# Fitting a nanobody to ribonuclease P protein component 2

How can a binder cover greasy side chains without stranding the charged and polar groups beside them? That is the problem posed by a largely helical site on ribonuclease P protein component 2 from a Candidatus Aenigmatarchaeota archaeon.

Target sequence: MMRVEDKPKLLPPSMRERERYIVFEVISKGDFSYDELSRSIWFTTLAFLGELGASSCGIKLIRNLWDERTKRGVIRCFHNKIEEIRSALTMIRKIGNEDVIVHVLGVTGTIKSAKRKFLGHYYLNDFGERDEG

Starting nanobody: QVQLVESGGGLVQAGGSLRLSCAASGYTFSISSMGWFRQAPGKEREGVAAMQLDSGSILYADSVKGRFTISRDKGKNTVYLQMDSLKPEDTATYYCAAVEMDEDGDALIHWGQGTQVTVSS

Folding the sequences together gives this model.
């Protein structure tokens, strides 16, 4: 039980300790652009911005970690926003004109961990897919 | 900077209707989404309705489904909220919000100043 409860604690505010990386995958028959993906993610998170009204930025879709072939990406957010972001992602039903399902693969504390856990599968799949193509 | 111009609030009896409008101007990049939020005194701001302007996707809060309708002017960054069958529980300050996507794909979220809707019983 963590708490920031009624007992004050002198903890240094560390942005790294408060940030998490949500790794997700988009399942769809067709393709879409990164810009379309980004718009859909922000559209769904806008619906939940009631608690984020003063703060627009715990959330960042990380462009250089988006992989068009595997349709996997990474969202950085504050650790206390993970469940809101997970909910927003699962509510996405369209990206551009594509019907989609968005699946959260995992949550990590660092980008290095996200890359290691999920980029290895990407490299193996990329190699196999290129042999087929 | 981006300005959101809201209008259409007011006082109405239960069962009545109001139509809110919001127009975005002064943006540097494209506006990808617009929506309406509301906040009653002592409560957290909550989403009411939102529209993704490129796809036409729409989301409503469960509490307003079937009573409120979000719409837009084609080719403009103006949205409307038609509020029918209003209830006293709909009383709140209604805020327009717009998402501007910059060149890096980051969202800049803009808020209107709000317009009061009061529904008397």
């Amino acid at each position: 039980m963590m708490r920031v409860e009624d007992k004050p604690k002198l903890l240094p505010p560390s942005m790294r300790e408060r940030e998490r990386y949500i790794v997700f995958e988009v399942i769809s028959k067709g393709d879409f652009s990164y810009d379309e993906l980004s718009r859909s993610i922000w559209f769904t998170t806008l619906a939940f911005l009631g608690e984020l009204g003063a703060s627009s930025c715990g959330i960042k879709l990380i462009r250089n970690l988006w992989d068009e072939r595997t349709k996997r990406g990474v969202i950085r957010c504050f650790h206390n926003k993970i469940e809101e972001i997970r909910s927003a992602l699962t509510m996405i039903r369209k990206i551009g004109n594509e019907d989609v399902i968005v699946h959260v693969l995992g949550v990590t504390g660092t980008i290095k961990s996200a890359k290691r856990k999920f980029l290895g599968h990407y490299y193996l799949n990329d190699f196999g897919e290129r042999d087929e193509g | 900077q981006v300005q959101l111009v809201e209008s259409g609030g007011g006082l109405v009896q239960a069962g009545g209707s109001l139509r809110l409008s919001c127009a975005a101007s002064g943006y540097t990049f494209s506006i990808s989404s617009m929506g309406w939020f509301r906040q009653a005194p002592g409560k957290e701001r909550e989403g009411v309705a939102a529209m993704q302007l490129d796809s036409g996707s729409i989301l409503y809060a469960d509490s307003v489904k079937g009573r409120f309708t979000i719409s837009r002017d084609k080719g403009k960054n103006t949205v409307y909220l038609q509020m029918d069958s209003l209830k006293p529980e709909d009383t709140a300050t209604y805020y327009c919000a717009a998402v501007e996507m910059d060149e890096d794909g980051d969202a800049l979220i803009h808020w209107g100043q709000g317009t009061q809707v009061t529904v008397s019983s």

Residues are numbered sequentially along each chain, not by an antibody scheme. All structures and binding effects here are computed, not measured. Each mutant is compared with the template, the best design so far.

## 1. Q52V and D54E

Problem: In the binder's CDR2, Gln52 hydrogen-bonds to the target's Ser40 and lies against Phe43, while Asp54 forms a salt bridge with target Arg39. What do Q52V and D54E do together?

Solution: They are expected to reduce affinity greatly, and no reliable binding pose emerges. Valine lacks glutamine's reach and amide, and glutamate moves the charge outward. Either could be responsible.

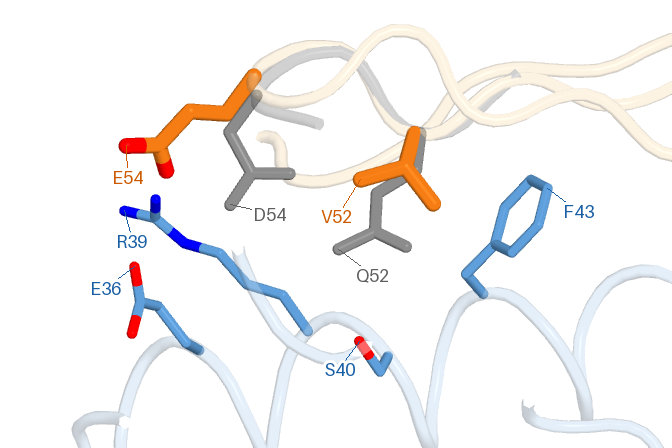
Q52V and D54E, overlaid on the template's pose near target Arg39, Ser40 and Phe43, with old side chains gray, new ones orange and target residues blue. Each close-up shows one of several predicted models, with close polar atoms joined by dashes; only those that persist from model to model count as bonds in the text.

## 2. S57G

Problem: Ser57 of CDR2 rests against the target's Phe43. How does S57G fare?

Solution: It is a poorer predicted binder, with an uncertain placement on the target. Glycine removes the side chain and may make the loop too flexible.

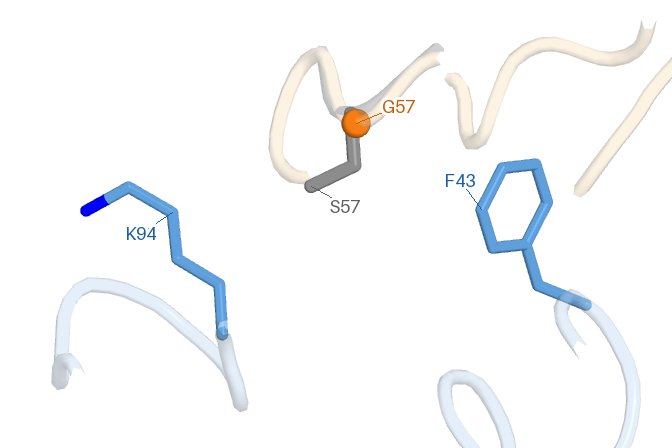
S57G beside target Phe43 and Lys94.

## 3. I109F

Problem: Ile109 of CDR3 makes no consistent contact with the target. What follows from I109F?

Solution: The modelled interaction gets stronger, and this mutant becomes the template. Phe109 meets the target's Trp42, Leu46, Leu52 and Gly53, so its ring probably covers nonpolar surface that isoleucine misses. Binder Ala50 also reaches target Ala47, while binder Gln52 loses its hydrogen bond to Ser40.

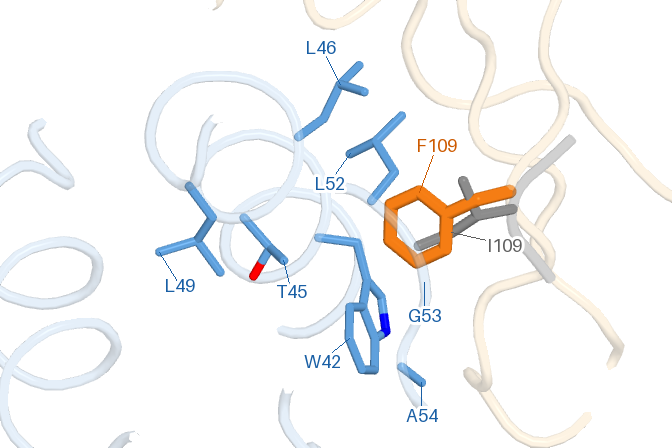
I109F with target Trp42, Leu46, Leu52 and Gly53.

## 4. Q52S and A107I

Problem: The binder's Gln52 touches target Phe43, and Ala107 of CDR3 touches target Trp42. What happens with Q52S and A107I?

Solution: The pair is expected to hurt badly, and the model finds no dependable pose. Serine may fall short of the target, or isoleucine may crowd the tryptophan. This mutant cannot separate the two.

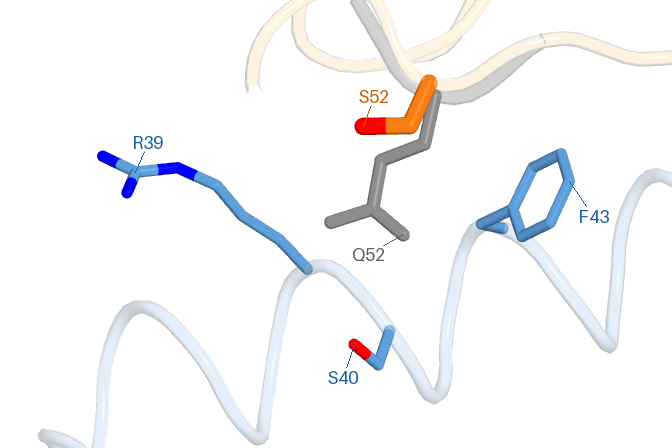
Q52S, overlaid on the template's pose near target Arg39, Ser40 and Phe43.

## 5. S33D and G35L

Problem: In CDR1, Ser33 sits against the target's Phe43 and Gly35 only grazes its Leu46. What is the effect of S33D with G35L?

Solution: Predicted binding is much weaker, with no trustworthy pose. A charge beside an aromatic face may be costly to bury, and leucine may not fit where glycine does.

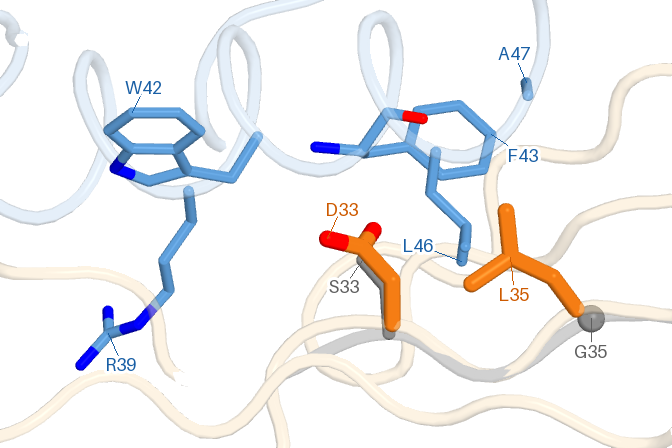
S33D and G35L, overlaid on the template's pose near target Phe43 and Leu46.

## 6. A50L

Problem: Ala50 of CDR2 contacts the target's Phe43 and Ala47. How does A50L compare?

Solution: It is expected to reduce affinity. Leu50 keeps both contacts and adds target Leu46, and binder Gln52 regains its hydrogen bond, but binder Ser33 leaves Phe43. The contacts do not clearly explain the decline, though the extra bulk may disturb neighbouring packing.

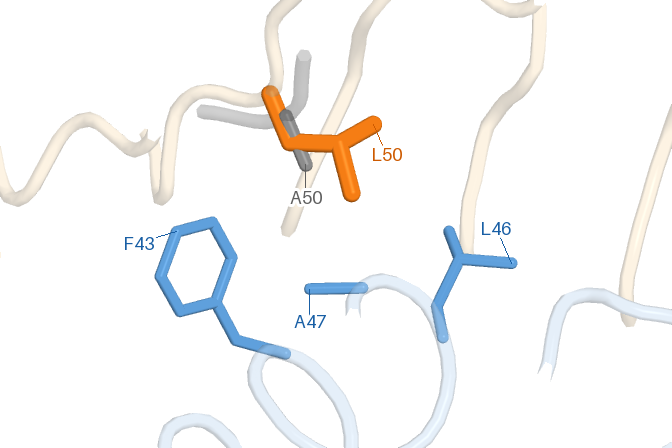
A50L with target Phe43, Leu46 and Ala47.

## 7. V99N

Problem: Val99 of CDR3 lies against the target's Leu46. What does V99N do?

Solution: The modelled interaction gets weaker. Asn99 still touches Leu46, but the binder shifts, separating its Phe37 from Leu46 and its Ala50 from target Ala47. A polar amide probably suits this hydrocarbon patch less well than valine.

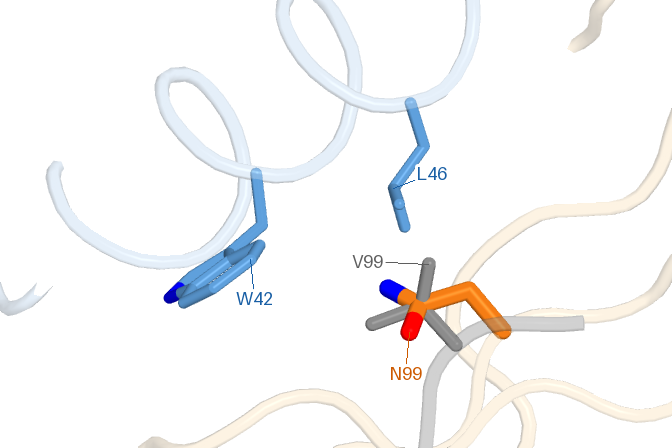
V99N with target Trp42 and Leu46.

## 8. Q52S

Problem: The binder's Gln52 lies against target Phe43. What does Q52S do by itself?

Solution: It gives a far poorer predicted binder, without a credible pose. This change alone could account for mutant 4, leaving the effect of A107I unknown. Since the template already lacks the hydrogen bond to target Ser40, glutamine's length and shape probably matter more than that bond.

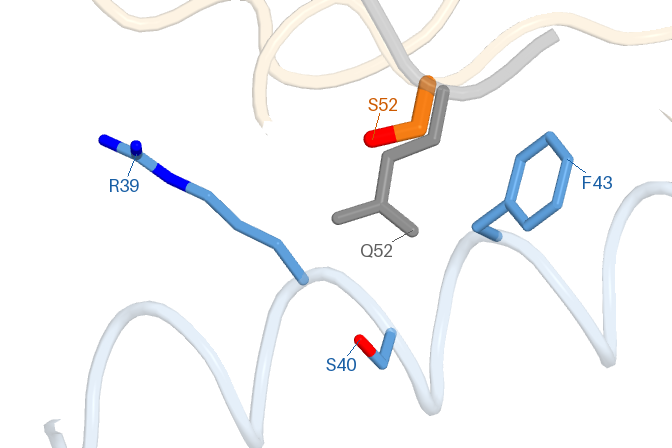
Q52S near target Arg39, Ser40 and Phe43.

## 9. D106N

Problem: Asp106 of CDR3 forms a salt bridge with the target's Lys60. What comes of D106N?

Solution: The change is expected to enhance affinity greatly and is carried forward. Asn106 nestles against target Lys60 and Leu61 and hydrogen-bonds to the Leu61 backbone. Binder Asp104 also gains a backbone hydrogen bond with target Tyr34. Unlike aspartate, asparagine can donate a hydrogen bond and is cheaper to bury, which may outweigh the lost salt bridge.

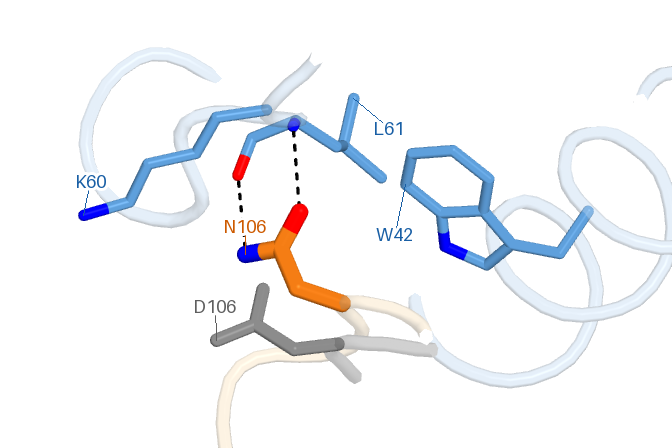
D106N with target Trp42, Lys60 and Leu61.

## 10. M101L and A107G

Problem: In CDR3, Met101 contacts the target's Ser38, Arg39 and Trp42, and Ala107 also contacts Trp42. How do M101L and A107G fare?

Solution: Together they make a better predicted binder, the new template. Leu101 keeps methionine's partners, while Gly107 hardly reaches Trp42. The binder gains hydrogen bonds from Ser30 to Arg39 and from the Gly105 backbone to Ser38, and its Phe109 packs against Trp42, although its Asp54 loses the salt bridge. The loop may settle more closely, but neither change can be credited alone.

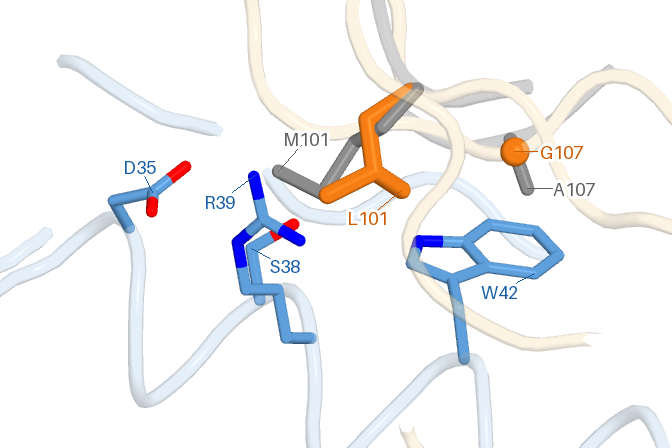
M101L and A107G with target Ser38, Arg39 and Trp42.

## 11. I58T

Problem: Ile58 of CDR2 just brushes the target's Phe43. What is the effect of I58T?

Solution: Predicted affinity is about the same, so the template stays. Thr58 is equally peripheral, which probably explains the tolerance. Binder Gln52 slips off target Arg39, and binder Ser57 off Phe43, at no evident cost.

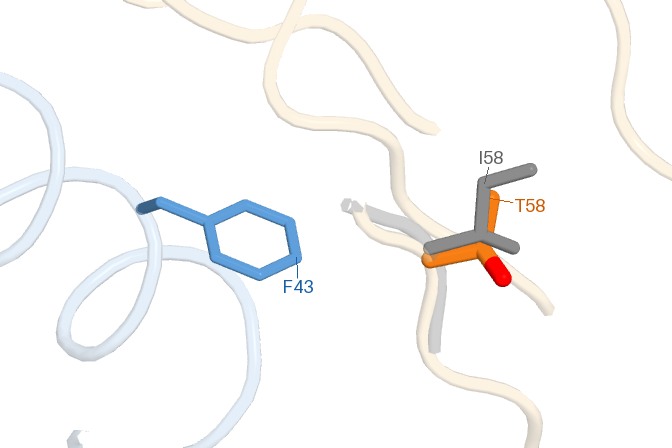
I58T near target Phe43.

## 12. G105A and F109W

Problem: In CDR3, the Gly105 backbone hydrogen-bonds to target Ser38 and Trp42, while Phe109 contacts target Trp42, Leu46, Gly50, Glu51 and Ala54. What do G105A and F109W do?

Solution: The modelled interaction gets much weaker. Ala105 keeps the backbone bonds and touches target Tyr34, but Trp109 no longer packs against Trp42 or Ala54. The binder's Ser30 and Asp104 also lose their hydrogen bonds. The larger ring may fit poorly, or the added methyl may strain the loop.

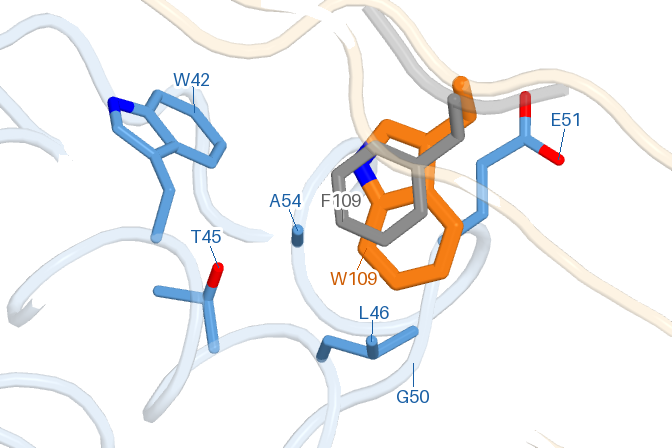
F109W with target Trp42, Leu46, Gly50, Glu51 and Ala54.

## 13. L59I

Problem: Leu59 of CDR2 rests on the target's Phe43, Ala47 and Phe48. How does L59I compare?

Solution: Little difference in affinity is expected, and the change is not kept. Ile59 touches the same residues, suggesting that this patch accepts either branching pattern.

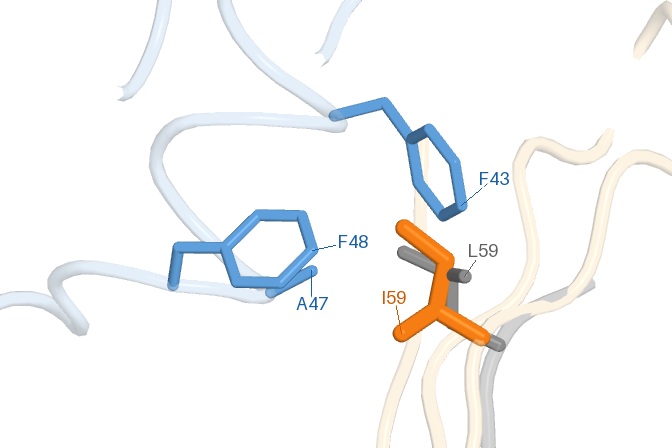
L59I with target Phe43, Ala47 and Phe48.

## 14. S57N

Problem: The binder's Ser57 adjoins target Phe43. What happens with S57N?

Solution: Predicted binding is essentially unchanged, and the template keeps serine. Asn57 preserves the contact. Taken with S57G, this suggests that either small polar residue restrains the loop better than glycine.

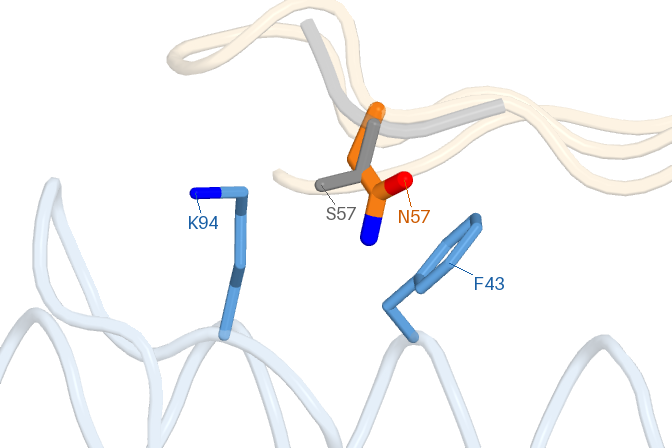
S57N beside target Phe43 and Lys94.

## 15. N106Y

Problem: The binder's Asn106 contacts target Trp42, Lys60 and Leu61 and hydrogen-bonds to the Leu61 backbone. What follows from N106Y?

Solution: A large loss of affinity is expected. Tyr106 retains only the Lys60 contact, and the return of binder Asp54's salt bridge to Arg39 does not compensate. Removing aspartate's charge is apparently not enough here: the site seems to need a compact amide that can bond to the target's backbone.

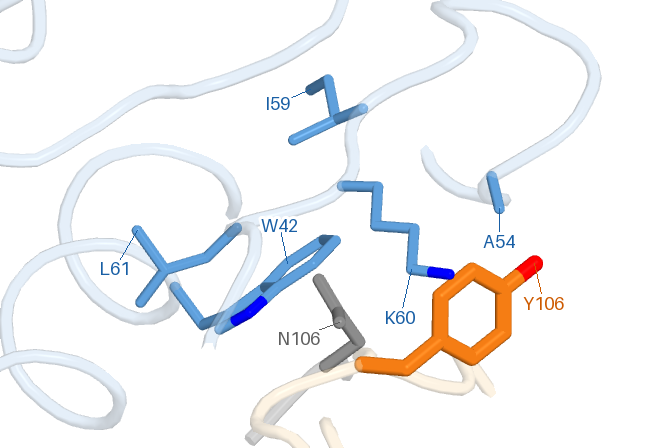
N106Y with target Trp42, Lys60 and Leu61.

## 16. Q52Y and D54S

Problem: The binder's Gln52 contacts target Arg39 and Phe43, and its Asp54 also touches Arg39. What do Q52Y and D54S do?

Solution: This mutant is a much poorer predicted binder. Tyr52 keeps glutamine's partners, but Ser54 has no lasting contact, and the binder moves so that its Ser33 and Ser57 leave Phe43. The ring may displace its neighbours, or the loss of an acid near Arg39 may matter.

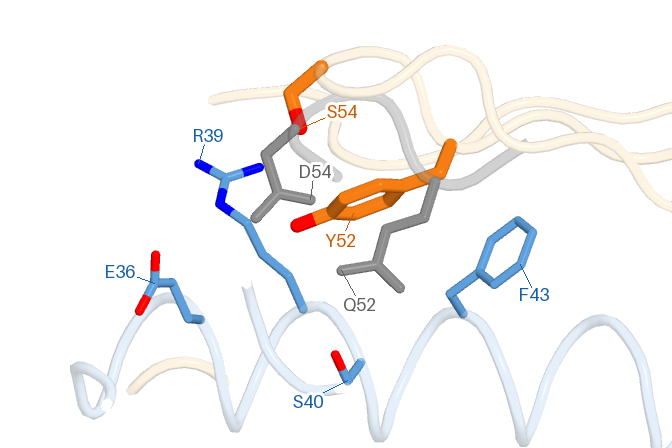
Q52Y and D54S near target Arg39, Ser40 and Phe43.

## What this target wants

The best design is mutant 10, which carries M101L, D106N, A107G and I109F. It is a far better predicted binder than the start, and its interface is modelled with confidence.

Final sequence: QVQLVESGGGLVQAGGSLRLSCAASGYTFSISSMGWFRQAPGKEREGVAAMQLDSGSILYADSVKGRFTISRDKGKNTVYLQMDSLKPEDTATYYCAAVELDEDGNGLFHWGQGTQVTVSS

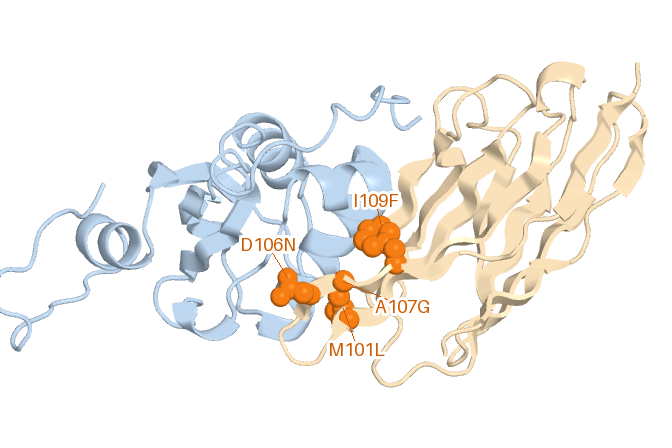
The final complex, with the target pale blue, the binder pale orange and side chains that differ from the start as orange spheres.

The predictions favor a CDR3 that combines hydrophobic packing with backbone hydrogen bonds. Binder position 109 suits phenylalanine against target Trp42 and Leu46, and position 99 suits nonpolar valine against Leu46. Position 106 does best with asparagine bonded to the target's Leu61 backbone. Leu101 and Gly107 are favored as a pair, while binder residues 103 to 105 make backbone hydrogen bonds with target Arg63, Tyr34, Ser38 and Trp42.

Around target Arg39 and Phe43, the predictions favor keeping the binder's Gln52 and a small Ala50. Position 57 accepts serine or asparagine, position 58 isoleucine or threonine, and position 59 leucine or isoleucine.

The predictions argue against serine at binder position 52, leucine at 50, glycine at 57, asparagine at 99, and aspartate or tyrosine at 106. The other unfavorable changes come only in pairs, so their individual costs are unknown. Salt bridges are a poor guide here, since the best design has given up both of the starting ones.